# Substitutions in a minibinder against a Bacilli ferredoxin

The target was a ferredoxin from Bacilli.

Target sequence: MHEAHQEALATLEACIVACNTCFDACLNESHVTHMTDCIRLDRDCADICSLLSQAIVRNSPNIAVLATACKEICLACAEECSKHDHDHCQKCAAACEACAKACDSLV

Starting binder sequence: SKNRDFYAAMARLDGGEYRISRLDKKDPDAAMKFNWLKEMANLAERSIKKISDDLPKKRAEAEKMLAELREKIKAFQ

In silico complex, binder last:
């Protein structure tokens, strides 16, 4: 396992935790209907980050295409979550931005 | 945003805390996951150094959490 992959894997893991935490927290908001876009993107972002992490560990020939998709989904999630003042949204947005940058090192 | 680096640090610290609380030496992937944990702490430190000087309380909060995480990492070895 190369050193560059270790930073990317750590970044992906933190992003997965942040997105799943944000997903659950959004469902508990009193105005959950305002959080619908965040909820959908959190789900997708956590899932693509998990897939990419597994692909890296098993040295998949498709890391580059998965990283490209992961970057786009992470940027969309970061943009949506950054619109909300909740700490869980802001943490998720920051984690997704870092993840999108990490994806650049994988293509 | 002025708070972006604080939240980046906090996301890394949350991830590290999640990982260390569930890490088991009997896990065949324990060594790899431990490396992820150490990298999360290092990345959190980089984000903390970027936190605005206008946010001293948030910097101190993140620094305290990082110190606590690093102590747990040291104890796990």
């Amino acid at each position: 396992m190369h050193e560059a992959h270790q930073e990317a894997l750590a970044t992906l893991e933190a992003c997965i935790v942040a997105c799943n935490t944000c997903f659950d927290a959004c469902l508990n908001e009193s105005h959950v209907t305002h959080m619908t876009d965040c909820i959908r993107l959190d789900r997708d972002c956590a899932d693509i980050c998990s897939l990419l992490s597994q692909a890296i560990v098993r040295n998949s020939p498709n890391i580059a295409v998965l990283a490209t998709a992961c970057k786009e989904i992470c940027l969309a999630c970061a943009e949506e979550c950054s619109k909300h003042d909740h700490d869980h949204c802001q943490k998720c947005a920051a984690a997704c931005e870092a993840c999108a940058k990490a994806c650049d090192s994988l293509v | 945003s002025k708070n972006r680096d604080f939240y980046a640090a906090m996301a890394r610290l949350d991830g590290g805390e999640y990982r260390i609380s569930r890490l088991d030496k009997k896990d065949p992937d324990a060594a790899m996951k431990f490396n992820w944990l150490k990298e999360m702490a290092n990345l959190a430190e980089r984000s903390i150094k970027k936190i605005s000087d206008d946010l001293p309380k948030k910097r101190a909060e993140a620094e305290k959490m990082l110190a606590e995480l690093r102590e747990k990492i040291k104890a796990f070895q």

All structures and outcomes were computed rather than measured, with each effect judged by comparing how the predicted interfaces scored.

## R19N

R19N, in binder helix 1, scored far below the starting design, the initial baseline. R19 had formed a salt bridge with target E13, which the shorter, neutral asparagine could not reproduce. The variant could not be placed reliably, so this explanation remained an inference.

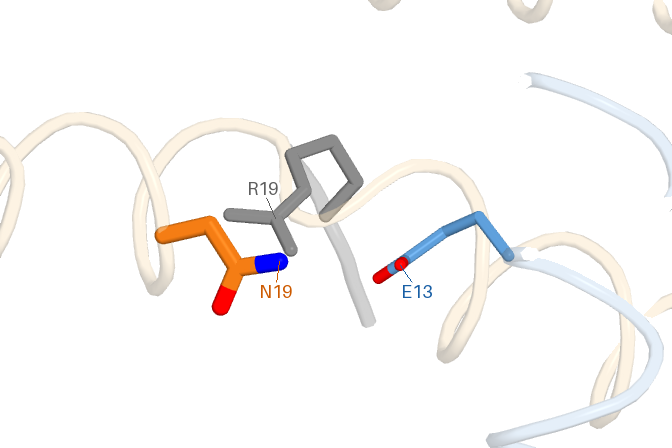
R19N overlaid on the earlier pose, with the old side chain in gray, the new one in orange and target E13 in blue. In every panel, a dashed line is a polar contact in that particular model; the description keeps to bonds found in a majority of the models.

## Y7R

Y7R, also in helix 1, scored far below the baseline. The tyrosine had hydrogen-bonded to target D87 and rested against D87, Q90 and K91. Arginine gave no dependable binding geometry, perhaps because a flexible, positive chain replaced a flat ring beside a target lysine.

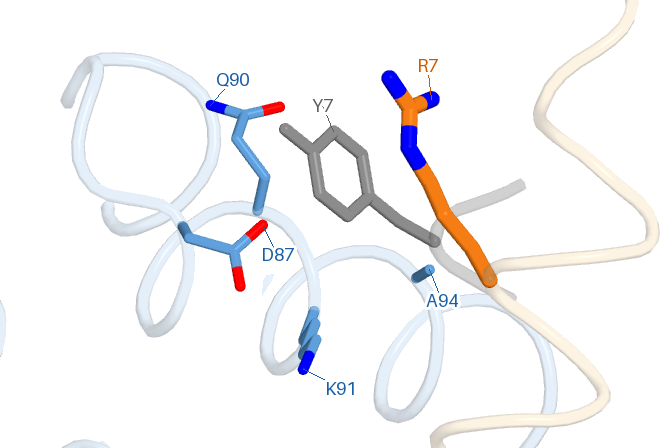
Y7R beside target D87, Q90, K91 and A94.

## E39N

The helix 2 substitution E39N scored above the baseline and was carried forward. E39 had held a negative charge close to target E3 and E7, and asparagine probably relieved that repulsion while preserving contact with target Q6. Binder R12 also gained a hydrogen bond to target T11.

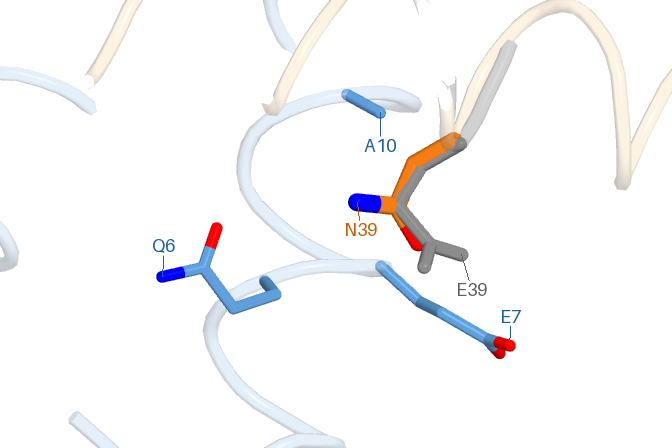
E39N near target Q6, E7 and A10.

## N39L

N39L scored below the new baseline. Leucine extended the contact from target Q6 to E7 and A10, and binder W36 also reached A10, while binder R4 lost contact with target A94. A hydrophobic group may have suited these largely polar surroundings poorly despite the added packing.

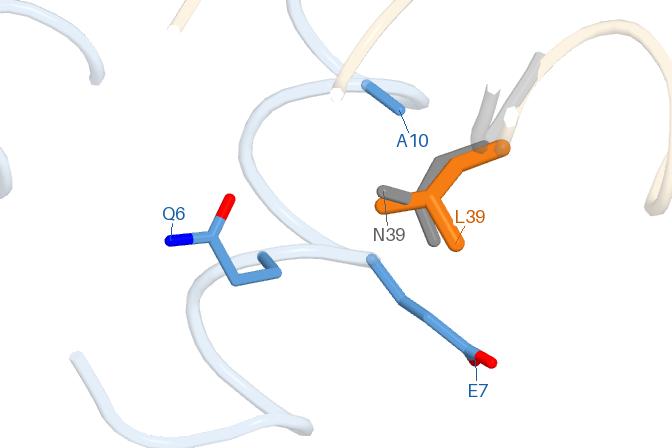
N39L near target Q6, E7 and A10.

## Y7H

With Y7H, the design scored far below the baseline, and its placement became uncertain. Histidine kept an aromatic ring but was presumably too short to combine tyrosine's hydrogen bond to target D87 with its packing along Q90 and K91.

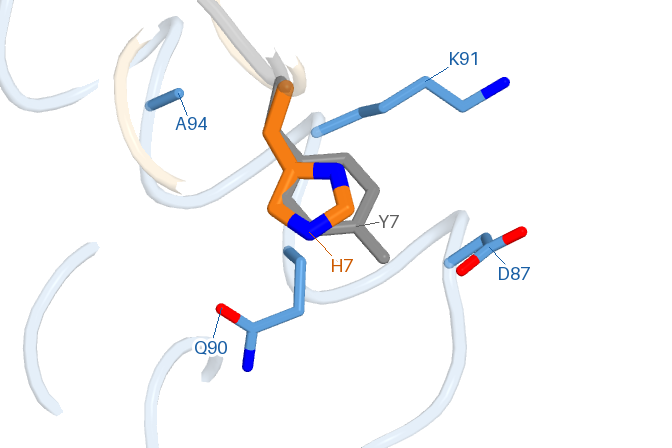
Y7H overlaid on the earlier pose, with target D87, Q90, K91 and A94.

## W36A

W36A, in helix 2, scored far below the baseline. Tryptophan had covered target L9 and E13, whereas alanine only grazed A10. The hydrogen bond from binder R12 to target T11 also disappeared. Losing the broad ring surface was the likely cost.

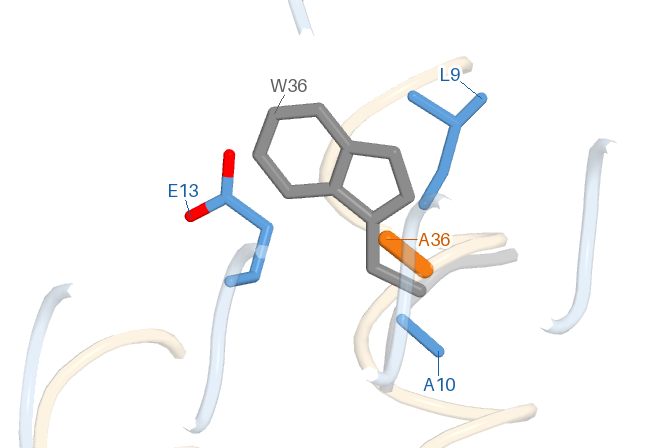
W36A facing target L9, A10 and E13.

## R4V, Y7H and A11D

Together, R4V, Y7H and A11D scored far below the baseline and yielded no reliable complex. These helix 1 substitutions removed the arginine paired with target E97, replaced the tyrosine bonded to target D87, and put a charge where alanine had met target K91. Y7H had been highly unfavorable alone, so the effects of the other two remained unresolved.

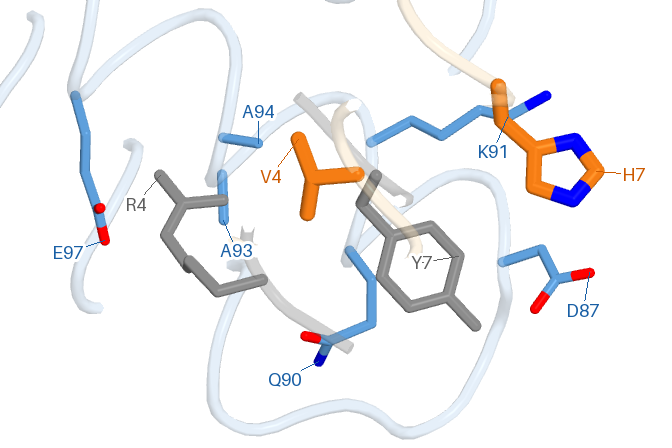
Y7H and R4V overlaid on the earlier pose, with target residues including D87, K91 and E97.

## R12L

R12L, in helix 1, scored above the baseline and was retained alongside E39N. Arginine's hydrogen bond to target T11 gave way to a marginal leucine contact with A14, while binder L43 gained packing against target E7. Leucine's own contact explained little, although a small shift in how the helices sat may have helped.

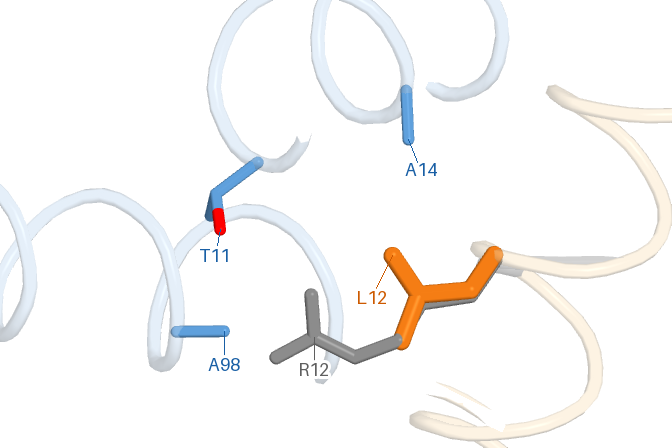
R12L near target T11, A14 and A98.

## Y18L, R19I and W36A

The variant combining Y18L, R19I and W36A scored below the baseline. L18 still met target V17, but I19 kept only packing against target E13, losing the salt bridge and backbone hydrogen bond. A36 gave up contact with E13. Elsewhere, binder L12 settled against target A14 and binder A11 left target K91. No single substitution could be assigned the decline.

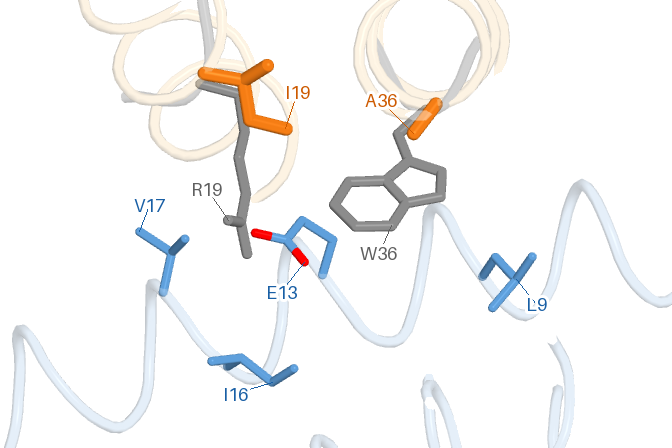
R19I and W36A with target L9, E13, I16 and V17.

## R19K

R19K scored about level with the baseline and was not adopted. Lysine preserved the salt bridge and packing with target E13, suggesting that arginine's additional backbone hydrogen bond was dispensable. Contacts from binder N35 to target Q6 and binder L43 to target E7 also lapsed without an evident net cost.

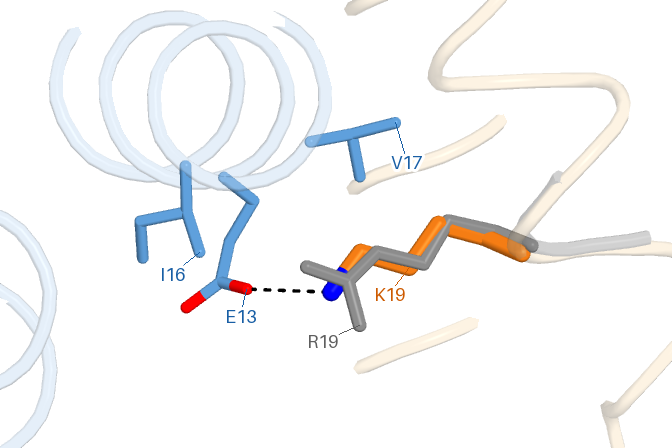
R19K beside target E13, I16 and V17.

## L43A

In helix 2, L43A scored far below the baseline. Leucine had lain against target E7, whereas alanine made no persistent contact. A new contact between binder W36 and target L9 did not compensate, suggesting that bulk at position 43 helped seat the helix.

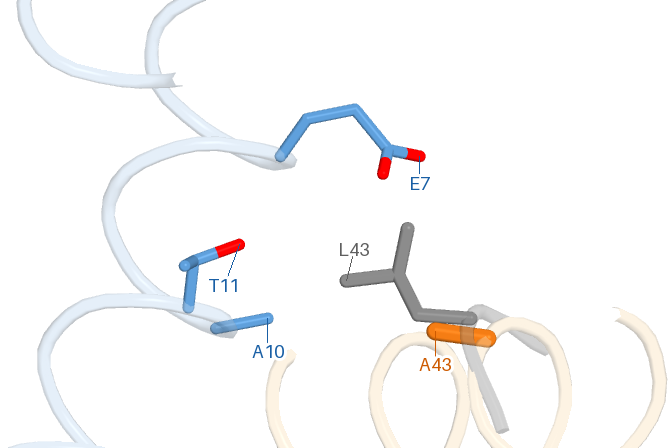
L43A opposite target E7, A10 and T11.

## L43N

L43N likewise scored far below the baseline. Asparagine only brushed target E7 and T11. Binder W36 gained contact with target L9, but binder N35 lost its hydrogen bond to target Q6, and binder R46 its salt bridge to target E7. Since asparagine approaches leucine in size, nonpolar character probably mattered too.

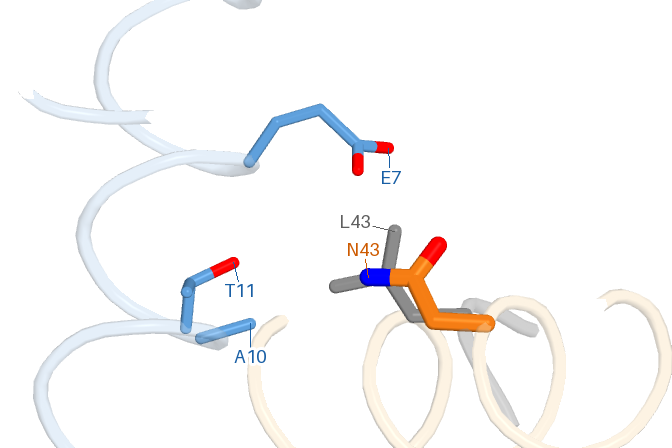
L43N opposite target E7, A10 and T11.

## M10R, L12Q and R19N

Combined, M10R, L12Q and R19N scored below the baseline. R10 kept methionine's contact with target K91 but brought two positive charges together, while Q12, like leucine, scarcely reached target A14. N19 packed against and hydrogen-bonded to target E13 without a salt bridge, and binder L43 lost contact with target E7. Both repulsion and lost contacts may have contributed.

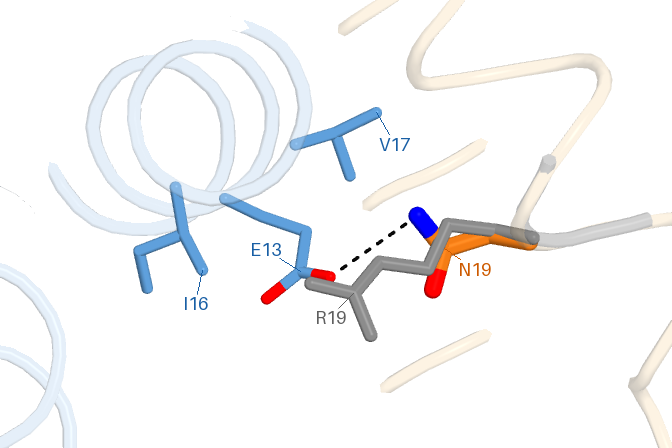
R19N beside target E13, I16 and V17.

## N39R

N39R scored below the baseline. Asparagine had by now only skimmed target Q6 and A10, whereas arginine packed against Q6 and formed a salt bridge with E3. Binder W36 gained contact with target L9, but binder N35 lost its hydrogen bond to target Q6. These mostly added contacts did not readily explain the result.

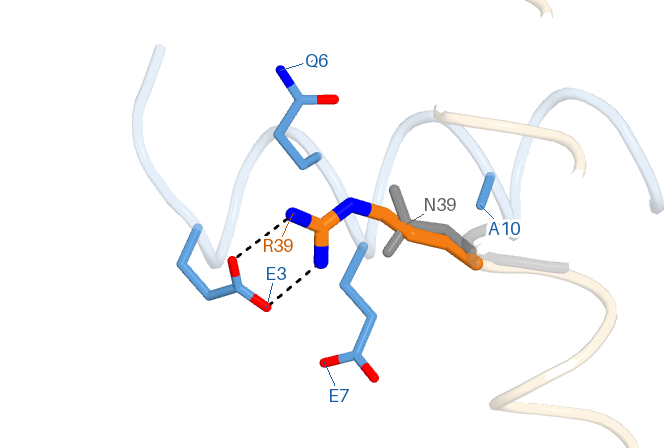
N39R near target E3, Q6, E7 and A10.

## Y7R, N35L and N39H

The combination of Y7R, N35L and N39H scored far below the baseline, with no trustworthy arrangement on the target. It replaced the side chains hydrogen-bonded to target D87 and Q6 and enlarged position 39. Given its earlier effect alone, Y7R may have been enough to cause the drop.

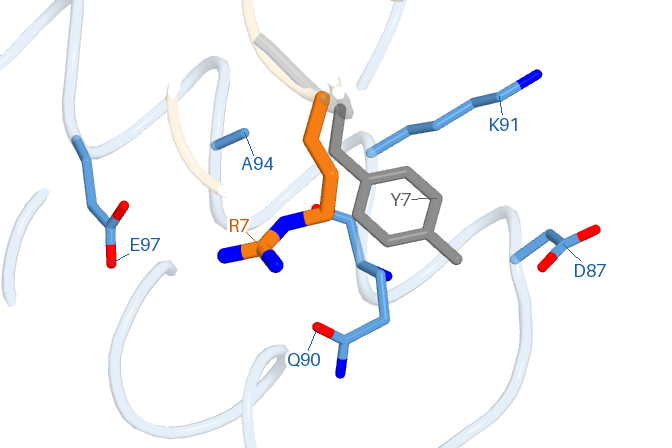
Y7R with target D87, Q90, K91, A94 and E97.

## Y18H

Y18H, in helix 1, scored below the baseline. Both rings lay against target V17, but the smaller, more polar histidine may have covered it less well. Binder L12 and W36 gained packing on target A14 and L9, respectively, while binder A11 lost target K91 and binder R4 approached the like-charged target K101.

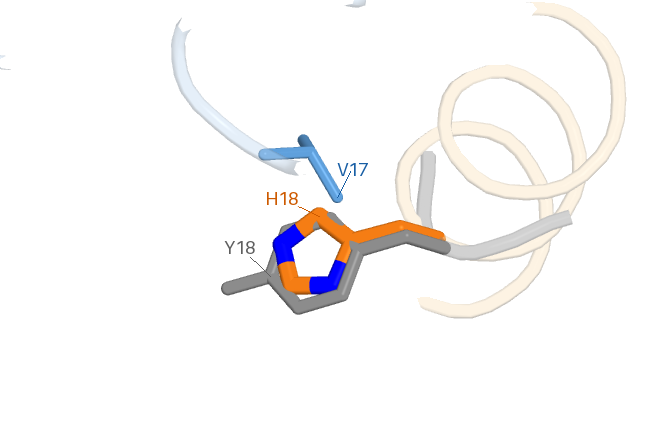
Y18H beside target V17.

## R19Y, W36Y and E61K

The variant carrying R19Y, W36Y and E61K scored above the baseline, and all three substitutions were kept. Y19 packed against and hydrogen-bonded to target E13 without a salt bridge, and Y36 reached target L9 as well as E13. Binder N35 lost its bond to target Q6. Position 61, in helix 3, made no lasting target contact before or after, so the tyrosines were the likelier contributors, although no substitution was isolated.

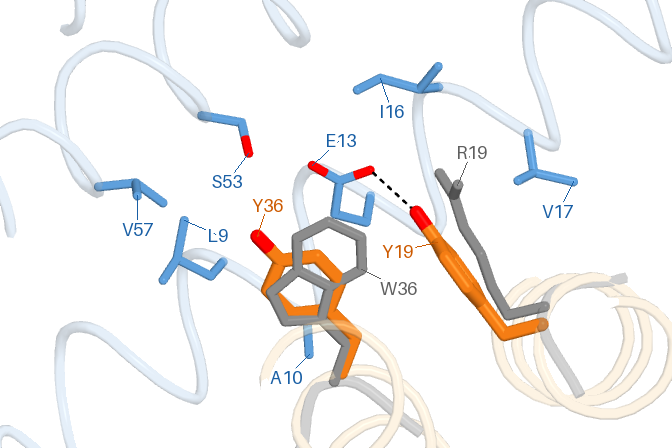
W36Y and R19Y with target residues including L9, E13 and V17.

## G15M

G15M, in helix 1, scored far below the baseline. Glycine had made only slight contact with target V17, whereas methionine pressed against E13, A14 and V17. Binder A11, Y18 and M32 lost their respective contacts with target K91, V17 and V57, suggesting that the added bulk wedged the surfaces apart.

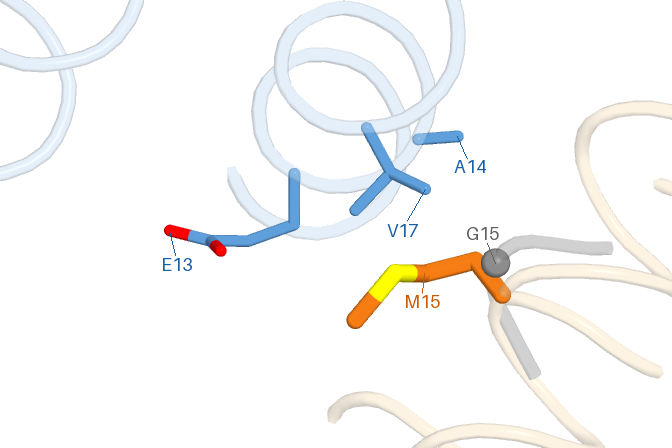
G15M facing target E13, A14 and V17.

## The design with R12L, R19Y, W36Y, E39N and E61K

The best design carried these five substitutions, scored far above the start and had a confidently predicted interface.

Final binder sequence: SKNRDFYAAMALLDGGEYYISRLDKKDPDAAMKFNYLKNMANLAERSIKKISDDLPKKRAKAEKMLAELREKIKAFQ

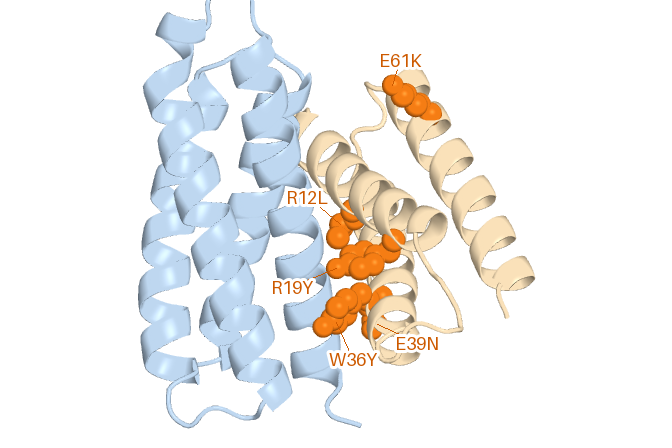
The final complex, with the target in pale blue, the binder in pale orange and side chains that differ from the start as orange spheres.

On binder helix 1, the predictions favored tyrosine at position 7 against target D87, Q90 and K91, glycine at 15, tyrosine at 18 against target V17, and leucine over arginine at 12. Position 19 suited a long side chain offering target E13 both packing and a polar bond: arginine, lysine or, in combination, tyrosine.

On helix 2, they favored an aromatic ring at 36 over target L9 and E13, a small, neutral, polar residue at 39, and leucine at 43 against target E7. Salt bridges from binder R4, D14 and R46 to target E97, K91 and E7, respectively, completed the modelled interface along with packing by binder M10, A11, M32 and M40, although none of these was varied alone.

The predictions disfavored arginine or histidine at 7, bulk at 15, histidine at 18, asparagine at 19, alanine at 36, charge or leucine at 39, and a small or polar residue at 43.